# Mutating a minibinder against a Clostridiaceae lactate dehydrogenase

The target is lactate dehydrogenase from Clostridiaceae, or possibly one domain of it.

Target sequence: MNNVAWIEYVGYLASILIGISMFMKDIVKLRFINLSGAILFTVYGFIIKSYPVAIVNLIISFTNIYYLFKMYNNDSK

Starting binder sequence: SEKLALVDFLAKEVIKFGFKVNDEVVEDMEEDFEEYIEEELEDGSDEEIEEAIEKYEDDRDQMYIQAFLNILQFIAFIYDKVMNQ

Modelled complex:
């Protein structure tokens, strides 16, 4: 398949990861799985030049990283 | 346009499904938390119980926020797929 076909596969994989994350009852697991999907969507969006998709998921990636870092520090107390 | 109407329809379905899933997950979290309090923290001090309640409520609030963000991710993806295909 062409480069276009493989990048569309990345987009579908990202949506599957985000869908799986919605079923997690542990907020840490949810954010970690969503972060993975958000990173893939960010890459996907920049490659296909869909900048709304790329920017939204980039912001959400940083949000997830921030809260995971905050939650890890609180647990270490 | 037909494409915009399709996006609107699909977005509404994603919103309904996403919040339905989140409600079920939060309900399951609440059941697990109630069991935890009754079985493992029954002899806990008032402070231990209060801390557990505060942690649970914070986790629950974050679950609601994250569900909203997940729904936005799906809507953005659907918009791109419908409008750029």

All structures and binding outcomes here are computed, and none has been measured.

## Trial 1: E40D

E40D shortens an acidic residue in the binder's first helix that has no lasting contact with the target. Predicted binding is essentially unchanged, so the starting design remains the parent. D40 also stays clear of the target, which probably explains the tolerance.

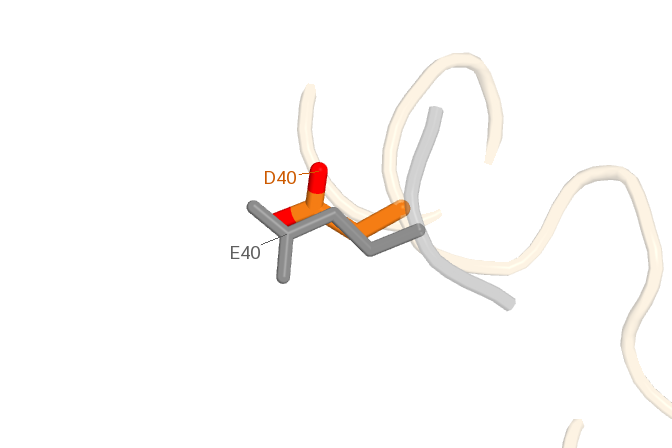
E40D, with no target residue near enough to draw; close-ups show the old side chain in gray, the new in orange and target residues in blue. Each close-up shows one of several predicted models, with close polar atoms joined by dashes; some don't hold up in repeat predictions, and the text doesn't count them.

## Trial 2: Q62R

Binder Q62, in the second helix, rests against target I27 and hydrogen-bonds to target R31. With Q62R, predicted binding is sharply reduced, and the mutation is dropped. The binder can no longer be placed reliably, so its contacts are unknown. Repulsion between the new arginine and target R31 is a plausible cause.

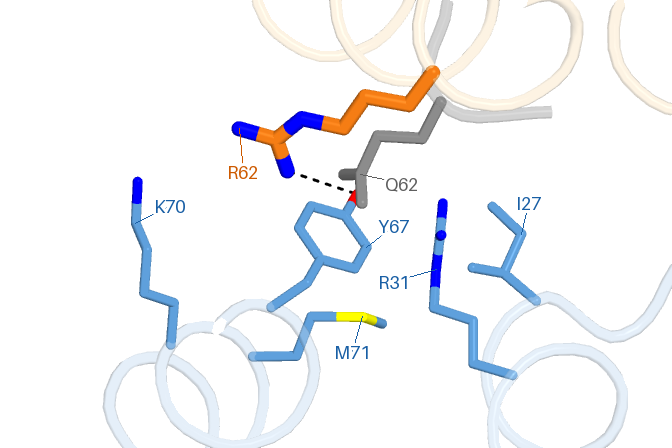
Q62R with target I27, R31, Y67, K70 and M71.

## Trial 3: Q73Y

Q73Y replaces a second-helix glutamine that lies against target I18 and I60 and hydrogen-bonds to target N34 and N57. The predicted effect is strongly negative, and the parent stays. No dependable binding geometry emerges. A bulky ring probably cannot reproduce the fit of an amide that both donates and accepts hydrogen bonds.

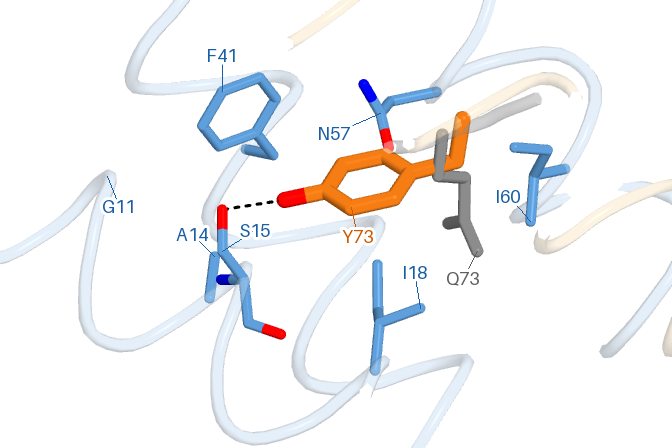
Q73Y with target residues including I18, N57 and I60.

## Trial 4: V26L, D28E and A76L

In the binder's first helix, V26 has no regular target contact and D28 grazes target K25. In the second, A76 touches target V53. With V26L, D28E and A76L together, the modelled interface improves, and this design becomes the parent.

L26 and E28 engage the target no more than their predecessors, while L76 reaches target V56. Binder M63 also gains contact with target K25, and binder D80 loses touch with target V53. Leucine covering a hydrophobic patch could explain the gain, but no mutation can be credited individually.

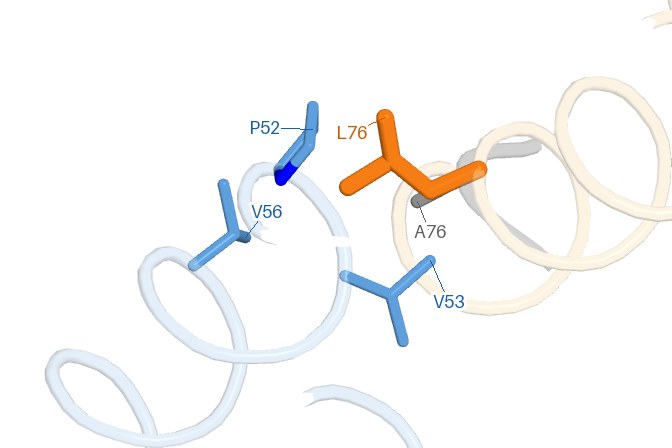
A76L with target P52, V53 and V56.

## Trial 5: Q62N

Q62N keeps the amide but shortens the binder side chain that meets target I27 and R31. It comes out behind in the prediction and is discarded. N62 still touches target I27, but the hydrogen bond to target R31 is gone, suggesting that the amide needs glutamine's reach.

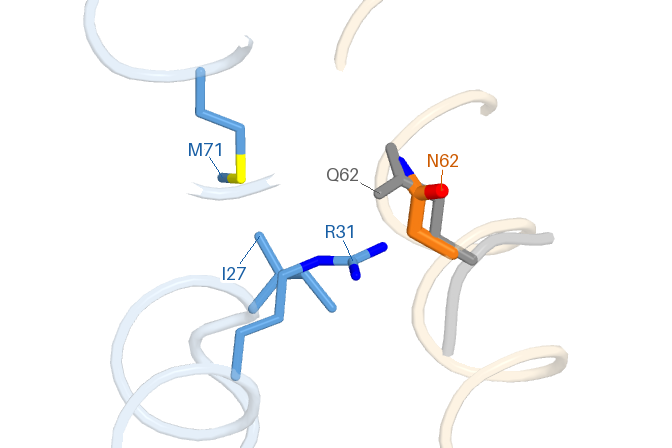
Q62N with target I27, R31 and M71.

## Trial 6: M63E

M63E puts an acid in place of a second-helix methionine that nestles against target K25, I27 and L30. The modelled interface deteriorates badly, so M63 stays. E63 only skims the target, and neighbouring binder Q62 loses contact with target I27. Despite the positive residues nearby, a carboxylate probably suits the greasy surface of target I27 and L30 poorly.

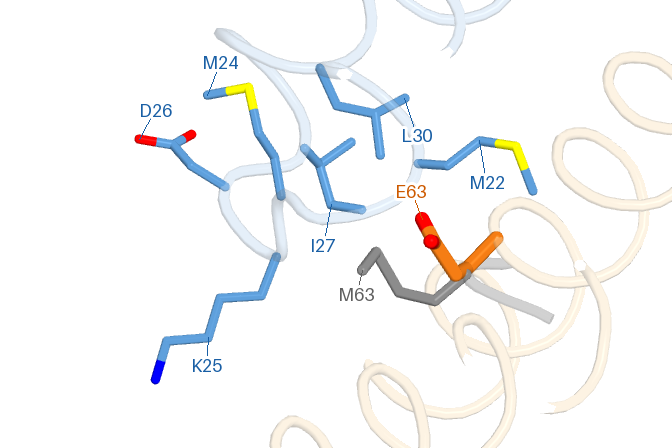
M63E with target residues including K25, I27 and L30.

## Trial 7: M29D

In the parent, first-helix M29 only brushes target K25. M29D is expected to hurt binding and is not kept. D29 brushes the same lysine without forming a salt bridge. The contacts do not explain the loss, though aspartate's low helix propensity might contribute.

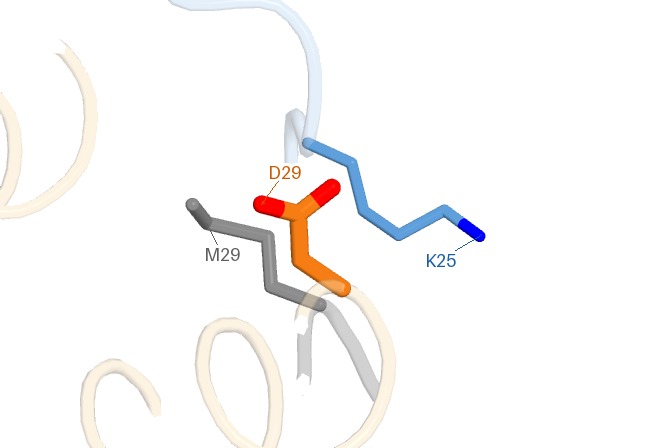
M29D with target K25.

## Trial 8: Q62M

Q62M substitutes a nonpolar side chain of similar length for the binder glutamine beside target I27 and R31. Predicted binding is reduced, and the parent is retained.

M62 touches target Y67 instead of either former partner. Binder M63 loses target K25 and I27, and the salt bridge to target K25 passes from binder D32 to E28. Arginine, asparagine and methionine all fall short at position 62, suggesting that both length and a neutral hydrogen-bonding tip matter.

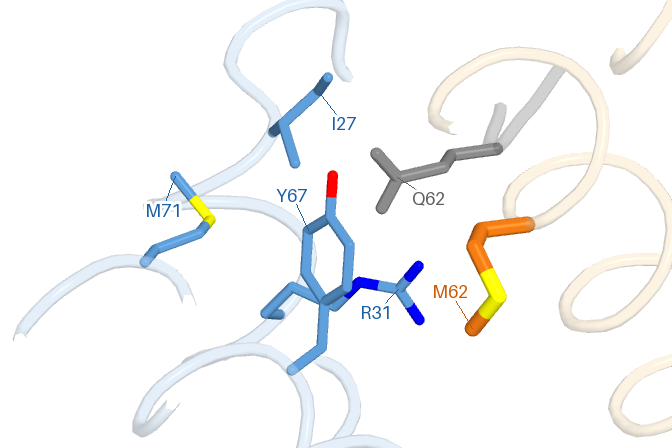
Q62M with target I27, R31, Y67 and M71.

## Trial 9: F74L

Binder F74 lays its ring against S15, I18 and G19 on a target helix. F74L comes out ahead in the prediction and is carried forward in the new parent. L74 keeps contact with target S15 and I18 but not G19. A smaller hydrophobic group may let the helices sit together more comfortably, even though it touches less.

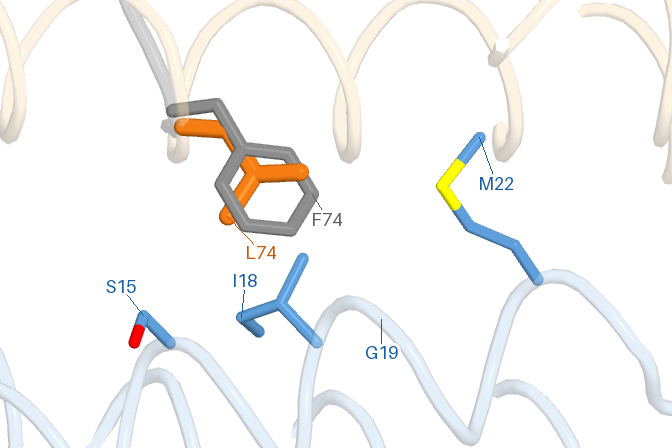
F74L with target S15, I18, G19 and M22.

## Trial 10: N70W

Second-helix N70 sits against target I18 and M22 and hydrogen-bonds to target S21 and N34. N70W has a large negative predicted effect and is rejected. W70 keeps the bond to target S21 and reaches target L30, but loses the bond to target N34. The indole is probably too large for this partly polar site.

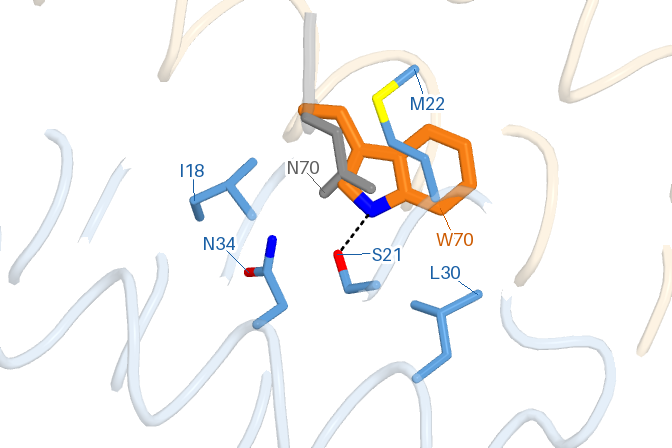
N70W with target I18, S21, M22, L30 and N34.

## Trial 11: Q66E, Q73H and F77L

Q66E, Q73H and F77L all fall on the binder's second helix. Q66 touches target L30 and hydrogen-bonds to target R31, while Q73 bonds to target N34 and N57. F77 spans target G11, Y12, S15, F41 and Y44.

Predicted binding is greatly reduced, and the parent keeps all three residues. The binder's position becomes uncertain. Added charge, altered hydrogen bonding or the loss of the phenyl ring could each contribute, and this trial cannot separate them.

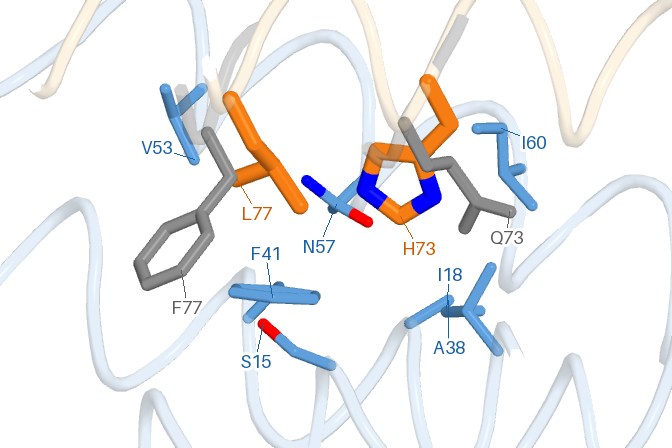
Q73H and F77L with target residues including S15, I18, F41, N57 and I60.

## Trial 12: V21A

V21A trims a first-helix valine that leans on target M22 and F23. The modelled interface deteriorates, so valine is retained. A21 reaches only target F23, and although binder F17 now meets target M22, this apparently does not replace the lost hydrophobic cover.

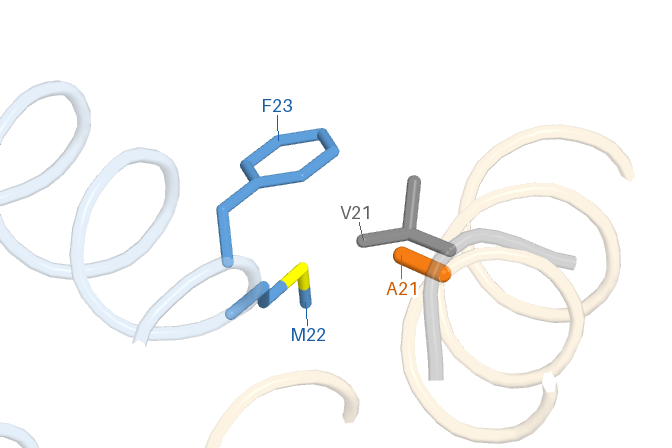
V21A with target M22 and F23.

## Trial 13: F17L

F17L removes a first-helix aromatic ring that touches target F23 in the parent. Predicted binding stays about level, and the parent stands. L17 makes no persistent target contact, which suggests that the meeting of the rings contributes little.

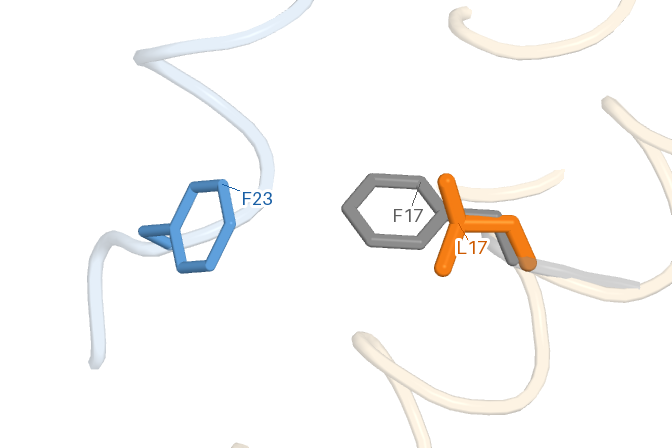
F17L with target F23.

## Trial 14: E28D

E28D restores the starting residue where binder E28 lightly touches target K25. The predicted effect is negligible, and E28 remains. D28 lies against the same lysine. Either acid seems to serve, so the gain in trial 4 more likely came from A76L, V26L or both.

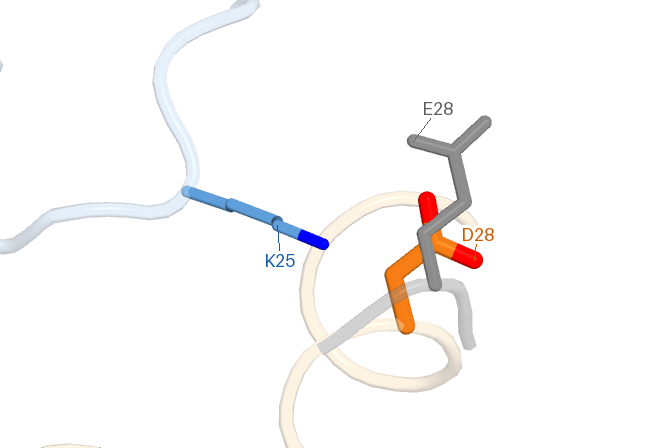
E28D with target K25.

## Trial 15: N70S

N70S shrinks the binder residue that contacts target I18 and M22 and bonds to target S21 and N34. Predicted binding is improved, and the variant becomes the parent.

S70 gives up target I18 and S21 but keeps the contact with target M22 and the hydrogen bond to target N34. Binder I71 now reaches target M22 too. Taken with N70W, this suggests a tight site that favors a small side chain able to bond to target N34.

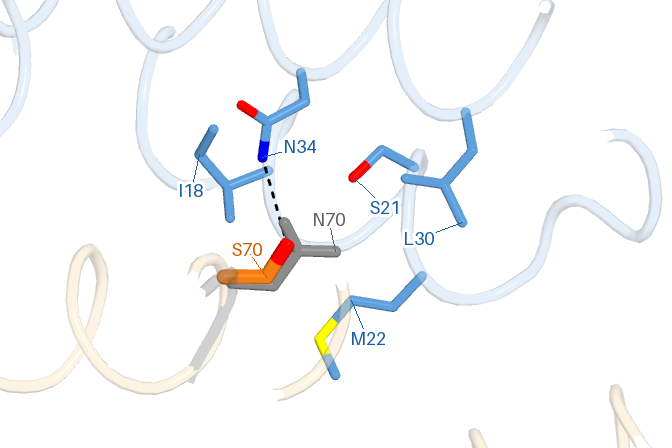
N70S with target I18, S21, M22, L30 and N34.

## Trial 16: K12D

K12D reverses the charge of a first-helix residue that does not engage the target. Predicted binding is effectively unchanged, and the mutation is left out. D12 likewise finds no target partner, so charge here probably matters little.

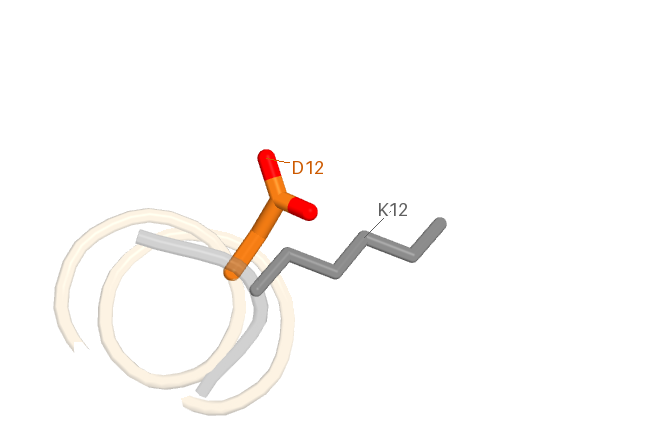
K12D, with no target residue near enough to draw.

## The resulting design

The best design is the parent from trial 15, carrying V26L, D28E, N70S, F74L and A76L. It comes out far ahead of the starting design in the prediction, and its interface is modelled with confidence.

Final binder sequence: SEKLALVDFLAKEVIKFGFKVNDEVLEEMEEDFEEYIEEELEDGSDEEIEEAIEKYEDDRDQMYIQAFLSILQLILFIYDKVMNQ

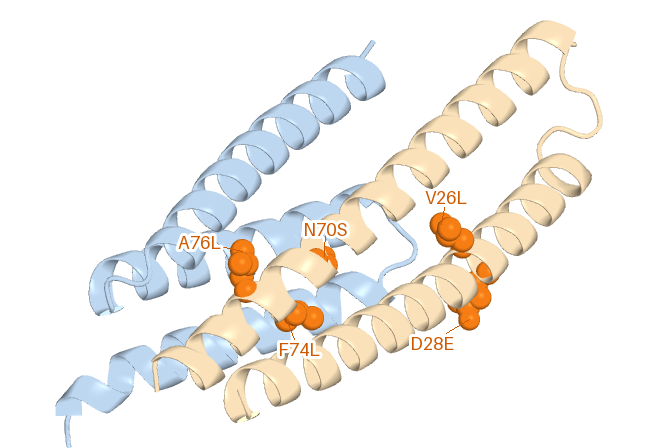
The final complex, with the target in pale blue, the binder in pale orange and side chains that differ from the start as orange spheres.

## What this target wants from a binder

The binder's second helix carries most of the modelled interface. The predictions favor glutamine at binder 62 to bond to target R31, glutamine at 73 to bond to target N34 and N57, and a small serine at 70 facing target N34.

Around these polar groups, they favor methionine at binder 63 against target I27 and L30, leucine at 74 against target S15 and I18, and valine at 21 against target M22 and F23. Leucine at 76, against target V56, and binder Q66 and F77 also belong to the favored design, though none was tested alone. The salt bridges from binder D32 and K81 to target K25 and E8 are present, but neither residue was mutated.

The predictions disfavor large rings at binder 70 and 73, acids at 29 and 63, alanine at 21, and every replacement tried at 62. Binder positions 12, 17, 28 and 40 tolerate the changes tried. Overall, the models favor well-sized side chains with matching polarity over added bulk.